What an antibody needs to hold a helical patch

The surface covered here is mostly helical. It mixes large side chains (Trp42, Tyr46, Met53, Trp62) with charged ones: Lys35 and Lys39 on one side, Glu65 and Glu69 on another. It belongs to a post-transcriptional regulator from Paenibacillus, and the sequence shown may be only one domain of it. The binder is an antibody Fv, with a heavy chain (HC) and a light chain (LC), each numbered sequentially from its first residue. Every structure and every outcome below comes from calculation; nothing has been tested at the bench.

Target: MAFLPMYQRLAELWTVMQRRQLTDNEKTEMDQCLKLNAKLCWDMAYLENISLMASITADVEWQHEICQEIESLQLGQDKKPGR
Starting binder, the first current lead: VH: QVQLPESGPRLVKPSETLSLTCSVSGESITSDGYIWTWIRQHPGKGLEWIGNIDFFLDIYYSPSLKTRLTISIDTSKNQFYLRLNSATAADTAVYYCARLIYDPYIILSGPTGLDVWGQGTTVTVSS VL: DIVMTQSPLSLPVTPGEPASISCRSSQSLLSGGGISNLDWYLQKPGQSPQLLIYLRPFRASGVPDRFSGSGSGTYFTLKISRVEAEDVGVYYCMQSSPYSSTFGQGTKVEIK

Predicted complex (target, then binder):
């Protein structure tokens, strides 16, 4: 998954929280990881629901385009955080 | 019924800051799934996107304006704002605020897109 | 940054005849760092723009069925099957996402 480093960092920060309070920088980093995860989940849900909308049309090319992008997001190859 | 009146000075002198307010009525500016947008239209020209405030409160700017542009929000007043520093005559335009619907769950029942627009306010940058 | 290019920029029409407007994006709207919708807007003379077509083929509420949208990849089309006098104005395609939006240049439709 494209967000494996994000999950690793979340696990590290959560483990630190069990022993001490996070620093302000660590809190900011945790917020960024959580936000990135929320945006990724939102993008996946959006694509899945666009796929449902497209399925009621006869536009097979559009349906293929969505399917390819869902696969790409799951693999993390073309969907970079940065926007 | 949602309305987005724009307000602010209609005449701005060159080099001064262009400042506009969008007042959101009929719903909370913090409602889920809405993105708050500024758009302008130069005299006799097409529409130009200026920037967005997403529902994470992240702000995104048009690259051409980014260095002079500040967009902000005051949730307690149900308003969002546009500030464009160092105004020039090239900033003379009609300025619109608008609501962008970008929500995976609303998409199944539609609509999405810029579904509510303000009436627009003309700002002239001139001495 | 995604550039949207409309054609034609001026479209004089006779009432009752069909009209077609195209819009081309500089890149795919489903890749390249964001998921962008493709919408169409109509700005009637002296009015704010209004949503006409959203998410490629879907008509906004109250939009007559003579309007249809289509397209995929980087090429999109708005068609009016039979133009009426009330359809005059400037039509814009737009790609939109939380991160950026880009309008086409606009197509001015007017009665000849």
């Amino acid at each position: 998954m494209a967000f494996l480093p994000m999950y690793q960092r979340l696990a590290e920060l959560w483990t630190v929280m069990q022993r001490r309070q996070l620093t302000d920088n660590e809190k900011t980093e945790m917020d960024q990881c959580l936000k990135l995860n929320a945006k990724l989940c939102w993008d996946m849900a959006y694509l899945e629901n666009i796929s449902l909308m497209a399925s009621i049309t006869a536009d097979v090319e559009w349906q293929h385009e969505i399917c390819q992008e869902i696969e790409s997001l799951q693999l993390g190859q073309d969907k970079k955080p940065g926007r | 019924q949602v309305q987005l009146p724009e307000s602010g000075p209609r005449l701005v002198k060159p080099s001064e800051t262009l400042s506009l307010t969008c007042s959101v009525s009929g719903e909370s500016i913090t409602s889920d799934g809405y993105i708050w947008t500024w758009i302008r239209q130069h005299p006799g020209k097409g529409l130009e996107w200026i920037g967005n405030i997403d529902f994470f409160l992240d702000i995104y700017y048009s690259p051409s304006l980014k260095t002079r542009l500040t967009i902000s929000i005051d949730t307690s007043k149900n308003q969002f704002y546009l500030r464009l520093n160092s105004a020039t005559a090239a900033d003379t335009a009609v300025y619109y605020c608008a609501r962008l619907i970008y929500d995976p769950y609303i998409i199944l029942s539609g609509p999405t897109g810029l579904d509510v627009w303000g009436q627009g306010t003309t700002v002239t940058v001139s001495s | 940054d995604i550039v949207m290019t409309q054609s034609p920029l001026s479209l004089p029409v006779t009432p009752g005849e069909p009209a077609s407007i195209s819009c081309r994006s500089s890149q795919s709207l489903l890749s390249g760092g964001g998921i962008s919708n493709l919408d169409w807007y109509l700005q009637k003379p002296g009015q704010s723009p209004q949503l006409l077509i959203y998410l490629r083929p879907f008509r906004a509420s109250g939009v007559p069925d003579r309007f249809s949208g289509s397209g995929s990849g980087t090429y999109f089309t708005l068609k009016i099957s039979r133009v009426e006098a009330e359809d005059v104005g400037v039509y814009y395609c737009m790609q939109s996402s939380p991160y950026s939006s880009t309008f086409g240049q606009g197509t001015k439709v007017e009665i000849k």

What happens with leucine in place of HC Asp58 in CDR-H2, threonine in place of HC Pro104 in CDR-H3, and aspartate in place of LC Gly33 in CDR-L1? Computed binding goes down by a large margin, and the lead stays as it was. Asp58 forms a salt bridge with target Lys35 and Lys39, and uncharged leucine cannot, which probably contributes. Pro104 packs against target Trp42, Ala45 and Tyr46, while Gly33 has only slight contact. The new side chains have no reliable modelled position, so the blame cannot be divided.

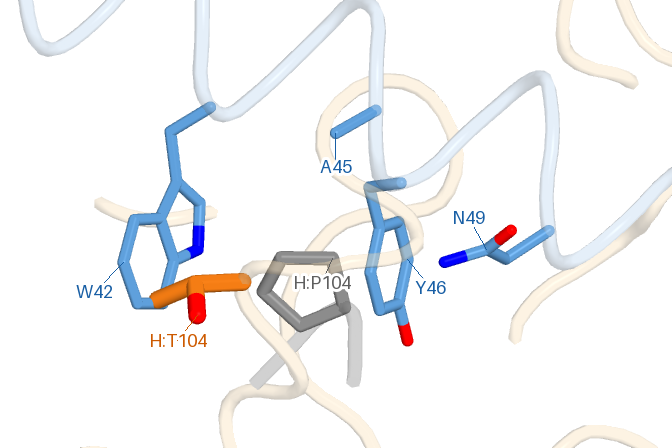
Threonine in place of HC Pro104, laid onto the earlier design's pose, with target Trp42, Ala45, Tyr46 and Asn49; old side chain gray, new one orange, target residues blue. Only one of the repeated predictions is pictured each time, with dashes for its possible hydrogen bonds; a bond that most other predictions lack is treated as absent in the text.

How does the same lead respond to tyrosine in place of HC Phe55 in CDR-H2, isoleucine in place of HC Asp103 in CDR-H3, and isoleucine in place of LC Asn37 in CDR-L1? The trio ranks worse and is dropped. Phe55 and Asp103 both lie against target Trp42, and Asn37 hydrogen-bonds to target Tyr46. Isoleucine has no polar group to replace that bond, a likely part of the loss, though the new contacts are not confidently modelled.

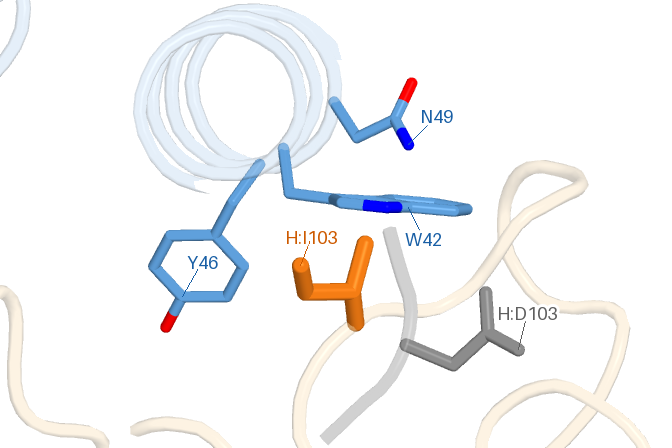
Isoleucine in place of HC Asp103, with target Trp42, Tyr46 and Asn49.

Would tyrosine suit HC position 104 in place of proline, combined with lysine in place of LC Leu30 and phenylalanine in place of LC Ile35, both in CDR-L1? By the score this is far inferior, so the lead is kept. Pro104 sits among target Trp42, Ala45 and Tyr46, and its backbone hydrogen-bonds to target Asn49; the much larger tyrosine may not fit there. Leu30 touches target Glu65, Ile66 and Glu69, and Ile35 touches Asp43, Tyr46 and Leu47. Their replacements have no dependable pose, so their shares remain unknown.

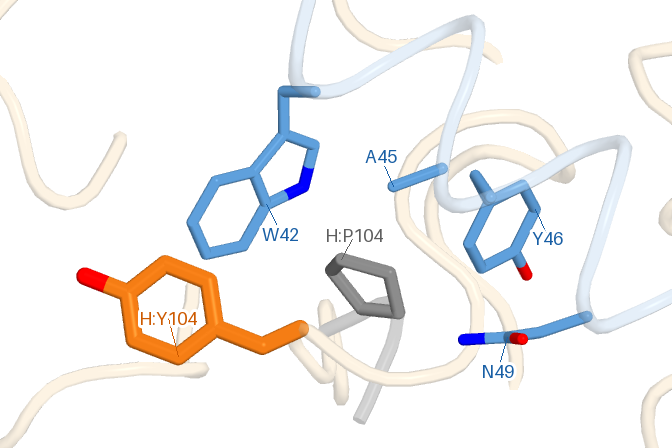
Tyrosine in place of HC Pro104, laid onto the earlier design's pose, with target Trp42, Ala45, Tyr46 and Asn49.

What if HC Pro104 becomes smaller instead, with alanine in its place, valine in place of LC Leu30, and tyrosine in place of LC Ile35? The modelled interaction gets weaker, and none of the three is carried forward. Alanine offers less surface than proline to target Trp42 and Tyr46, which may matter. The new contacts are again unresolved, so this trial alone cannot single out a culprit.

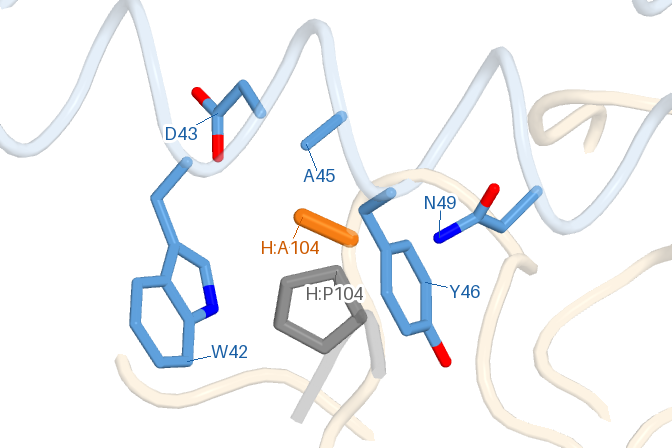
Alanine in place of HC Pro104, laid onto the earlier design's pose, with target Trp42, Asp43, Ala45, Tyr46 and Asn49.

Now consider phenylalanine in place of HC Tyr102 in CDR-H3, with histidine in place of LC Ser31 and aspartate in place of LC Ile35 in CDR-L1. Does the antibody gain? These mutations are predicted to weaken binding, and the lead stands. Ile35 packs against target Asp43, Tyr46 and Leu47, so an aspartate there would bring a negative charge near another one, a plausible cost. Tyr102 packs on target Tyr46, and Ser31 makes only slight contact with Glu69 and Lys79; no trustworthy pose shows what replaces them.

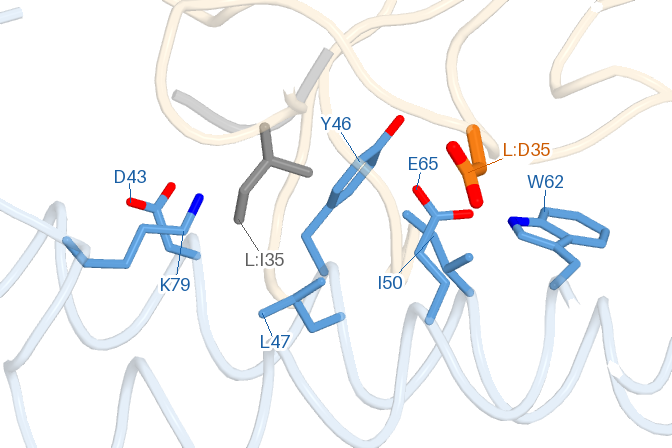
Aspartate in place of LC Ile35, laid onto the earlier design's pose, with target Asp43, Tyr46, Leu47, Ile50, Trp62, Glu65 and Lys79.

What does serine in place of LC Gly32 in CDR-L1 do on its own? The score hardly moves, so the lead is unchanged. Gly32 only grazes target Arg83, and Ser32 has no lasting contact. Elsewhere, LC Ser28 loses its hydrogen bond to target Glu65 and LC Ser72 its packing on Trp62; the contacts do not explain why these losses cost so little.

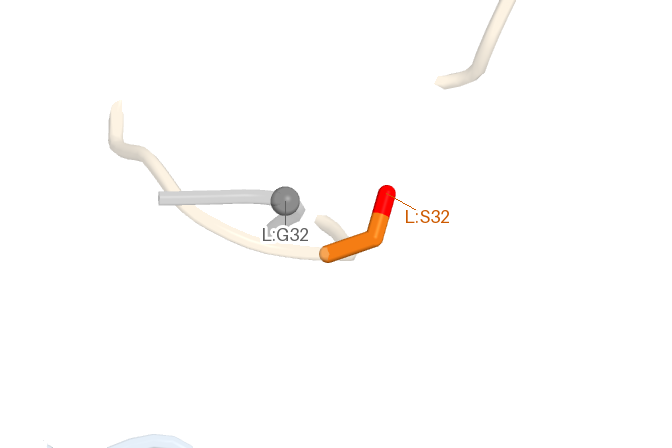
Serine in place of LC Gly32, with no target residue close enough to be drawn.

Can three larger changes work together: methionine in place of HC Tyr102, lysine in place of LC Gly32, and phenylalanine in place of LC Asn37? Together they rank worse, and the lead keeps its original residues. Asn37 both packs on target Tyr46 and hydrogen-bonds to it. Phenylalanine's side chain cannot form an ordinary hydrogen bond, so losing that one may hurt, but no confident new contacts confirm it.

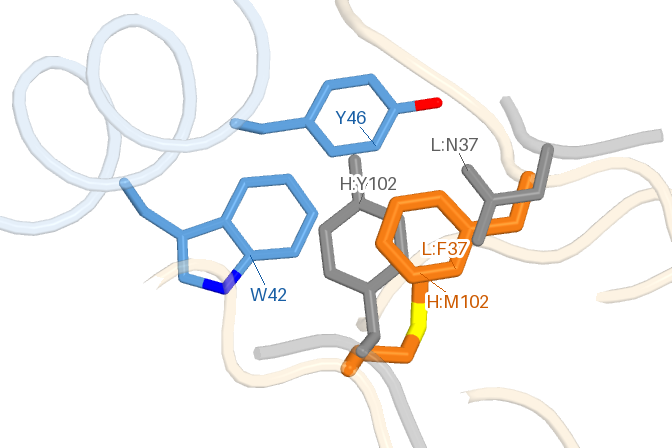
Methionine in place of HC Tyr102 and phenylalanine in place of LC Asn37, with target Trp42 and Tyr46.

And lysine in place of HC Tyr102, leucine in place of LC Phe58 in CDR-L2, and lysine in place of LC Tyr99 in CDR-L3? Computed binding stays about level, so the lead is retained. Lys102 still packs on target Tyr46, perhaps through its long carbon chain. Leu58 keeps Met53 but loses Trp62, and position 99 gives up a slight touch on Lys39. LC Ser28 and Ser72 also lose contacts with Glu65 and Glu61, so the level result is not fully explained.

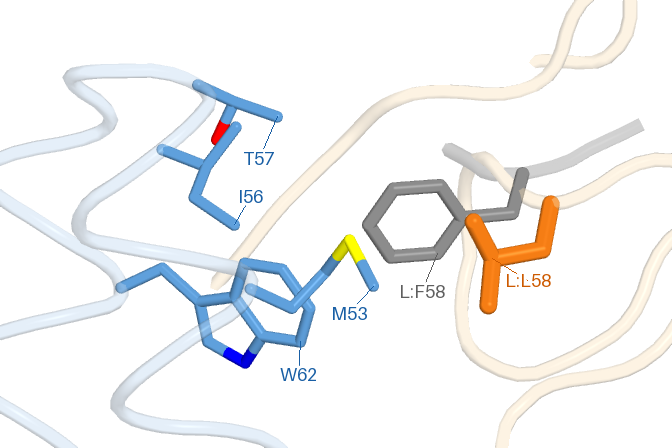
Leucine in place of LC Phe58, with target Met53, Ile56, Thr57 and Trp62.

Is valine in place of HC Leu108 in CDR-H3 any different? It ranks about the same, and leucine stays in the lead. Leu108 packs on target Asn49, Leu52 and Met53; the smaller valine reaches only Asn49. A new salt bridge from HC Asp54 to target Lys39 may offset this, although LC Ser28 loses its bond to Glu65.

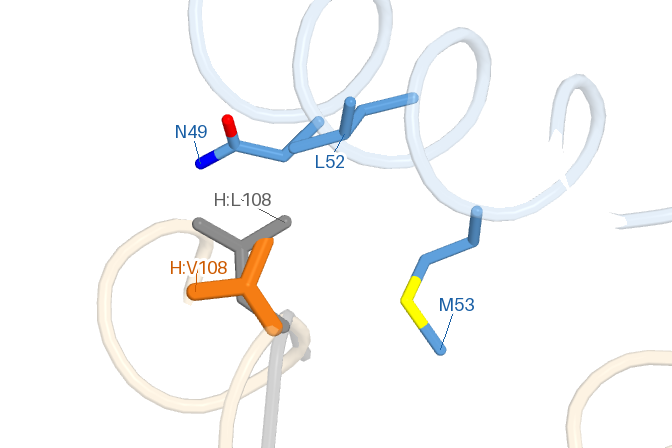
Valine in place of HC Leu108, with target Asn49, Leu52 and Met53.

What follows from glycine in place of HC Asp54 in CDR-H2, histidine in place of HC Asp103, and leucine in place of LC Arg56 in CDR-L2? The modelled interaction weakens, and the lead is untouched. Arg56 packs on target Trp62 and forms a salt bridge with Glu65; leucine has no charge to keep the bridge, a probable part of the cost. Asp103 packs on Trp42, and Asp54 makes slight contact with Lys39. The replacements' poses are uncertain.

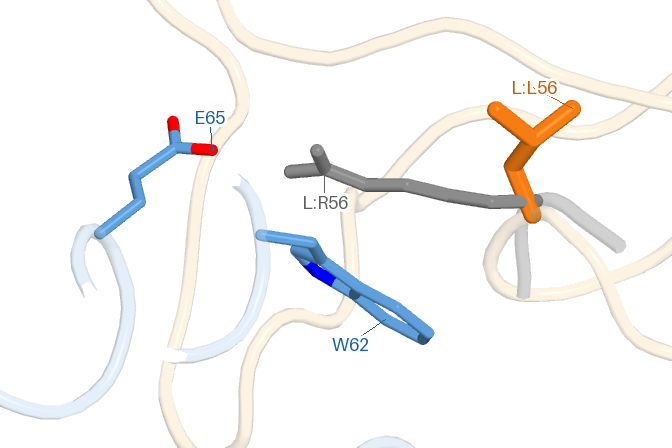
Leucine in place of LC Arg56, laid onto the earlier design's pose, with target Trp62 and Glu65.

Does leucine in place of HC Asp32 in CDR-H1 help or harm? It is predicted to strengthen binding, and it becomes part of the current lead. Asp32 has no steady contact, whereas Leu32 packs on target Trp42, a natural match of nonpolar surfaces. HC Tyr102 now also packs on Trp42 and hydrogen-bonds to Asp43. Some light-chain contacts with Glu65 and Trp62 are lost, evidently at a smaller predicted cost.

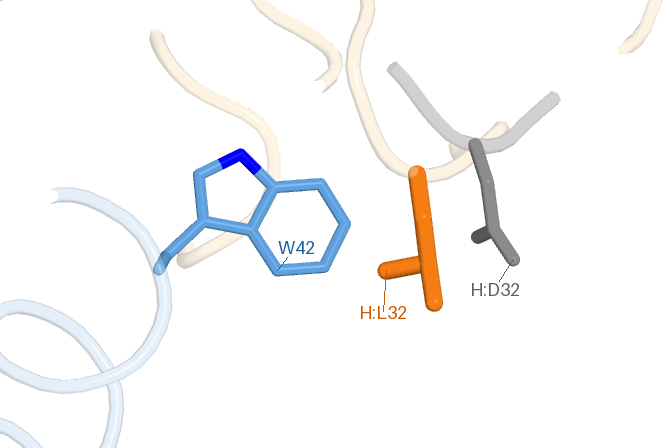
Leucine in place of HC Asp32, with target Trp42.

With Leu32 in place, what does valine in place of LC Leu30 do alone? It ranks about the same, and the lead keeps leucine. Leu30 packs on target Glu65 and Ile66, Val30 on Glu65 and Glu69. Both side chains are nonpolar and fairly similar in size, which may be why the swap is tolerated.

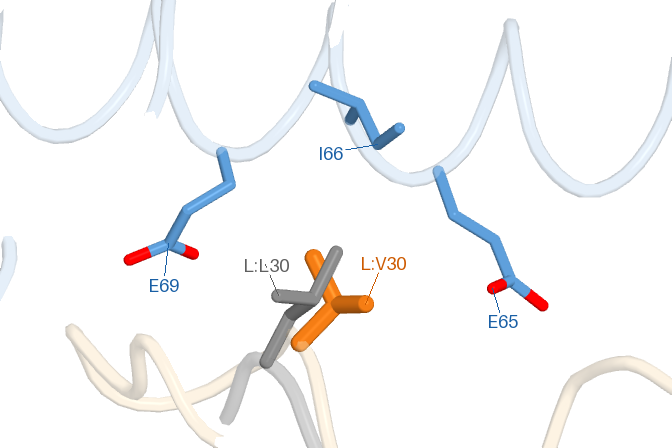
Valine in place of LC Leu30, with target Glu65, Ile66 and Glu69.

How about valine in place of HC Tyr102, glutamate in place of LC Gly32, and tyrosine in place of LC Ile35? This is far inferior by the score, and the lead remains. Tyr102 now packs on target Trp42 and Tyr46 and hydrogen-bonds to Asp43. Valine lacks both the ring and the hydroxyl, so it likely forfeits much of this. Ile35 also has good contacts to lose, and the new poses are unreliable.

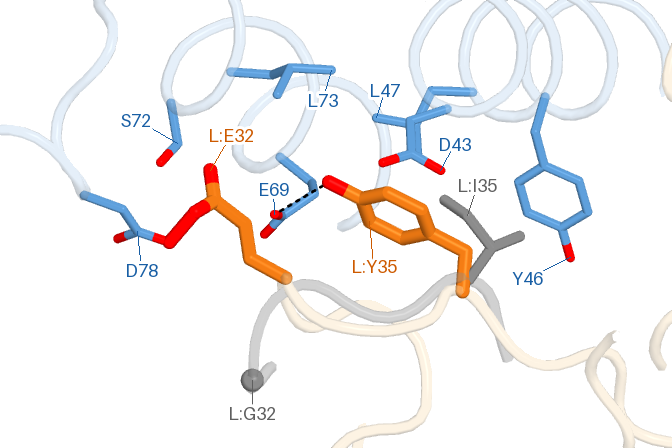
Tyrosine in place of LC Ile35 and glutamate in place of LC Gly32, with target Asp43, Tyr46, Leu47, Glu69, Ser72, Leu73 and Asp78.

What do glycine in place of HC Leu57 in CDR-H2, arginine in place of LC Gly34 in CDR-L1, and tryptophan in place of LC Tyr99 bring? Computed binding goes up, and all three join the lead. Position 57 has no steady contact before or after. Arg34 gains a backbone hydrogen bond to target Glu69, though its charge lies near the like charge of Arg83. Trp99 exchanges a hydrogen bond to Asp43 for packing on Lys80. Added contacts from HC Phe56, HC Asp103 and LC Gly33 may help, but no single mutation can claim the gain.

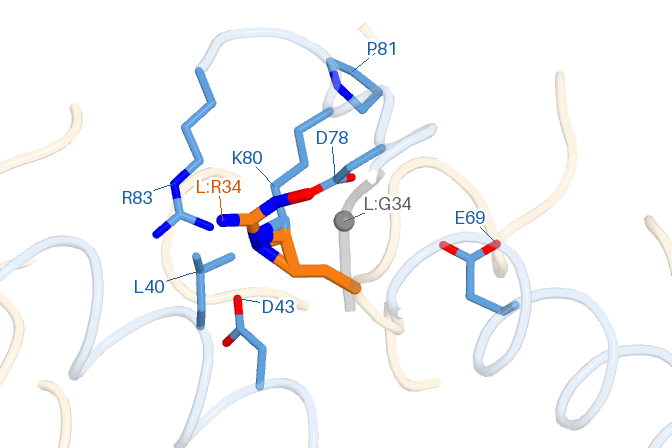
Arginine in place of LC Gly34, with target Leu40, Asp43, Glu69, Asp78, Lys80, Pro81 and Arg83.

Finally for this lead, how do leucine in place of HC Tyr105 and threonine in place of HC Ser109, both in CDR-H3, fare with aspartate in place of LC Asn37? The set is superior by the score, and all three are kept. Asp37 preserves the hydrogen bond to target Tyr46, as a polar side chain can, and packs on it too. Positions 105 and 109 change little in their own contacts. HC Ile107 gains packing on Tyr46 and Ile50, while HC Asp103 loses Trp42. The credit stays shared.

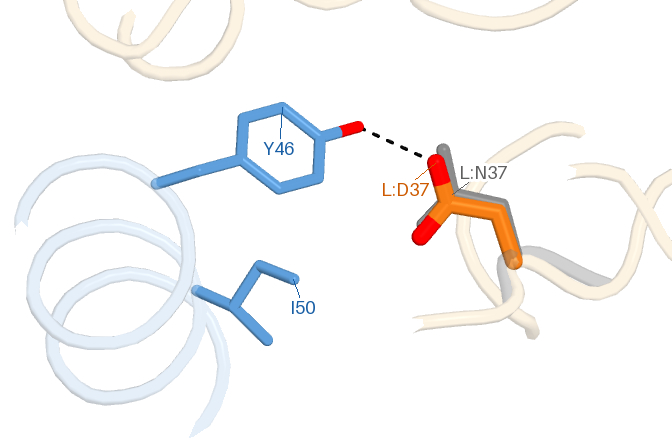
Aspartate in place of LC Asn37, with target Tyr46 and Ile50.

This last lead is the overall best, predicted to bind far better than the starting antibody, with moderate confidence in its modelled interface. It carries HC Leu32, Gly57, Leu105 and Thr109, and LC Arg34, Asp37 and Trp99.

Best design: VH: QVQLPESGPRLVKPSETLSLTCSVSGESITSLGYIWTWIRQHPGKGLEWIGNIDFFGDIYYSPSLKTRLTISIDTSKNQFYLRLNSATAADTAVYYCARLIYDPLIILTGPTGLDVWGQGTTVTVSS VL: DIVMTQSPLSLPVTPGEPASISCRSSQSLLSGGRISDLDWYLQKPGQSPQLLIYLRPFRASGVPDRFSGSGSGTYFTLKISRVEAEDVGVYYCMQSSPWSSTFGQGTKVEIK

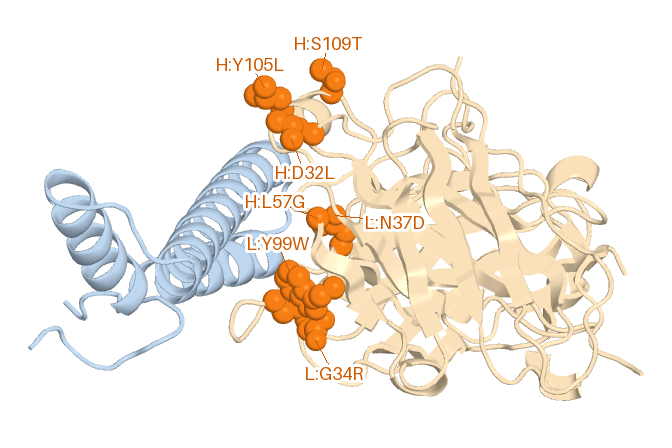
The whole final complex, target pale blue and binder pale orange, with the side chains that differ from the start as orange spheres.

What, then, does this target want from a binder? Around Trp42 and Tyr46, the predictions favor a nonpolar side chain at HC 32, the one gain traced to a single mutation, and proline at HC 104, where threonine, tyrosine and alanine all appear in weaker sets. Tyrosine at HC 102 makes the richest contacts, yet lysine there was tolerated in one combination. At LC 35, isoleucine is the safer choice: aromatic and acidic replacements appear only in losing sets. LC 37 seems to want a polar side chain for Tyr46, asparagine or aspartate rather than isoleucine or phenylalanine. Charge should be paired: an acid at HC 58 for Lys35 and Lys39, a base at LC 56 for Glu65. Leucine at either site, removing that charge, appears only in weaker sets. LC 30 and HC 108 look more forgiving, since valine alone was about as good at each. Because most mutations were tried together, these are leanings from computed results, not settled rules.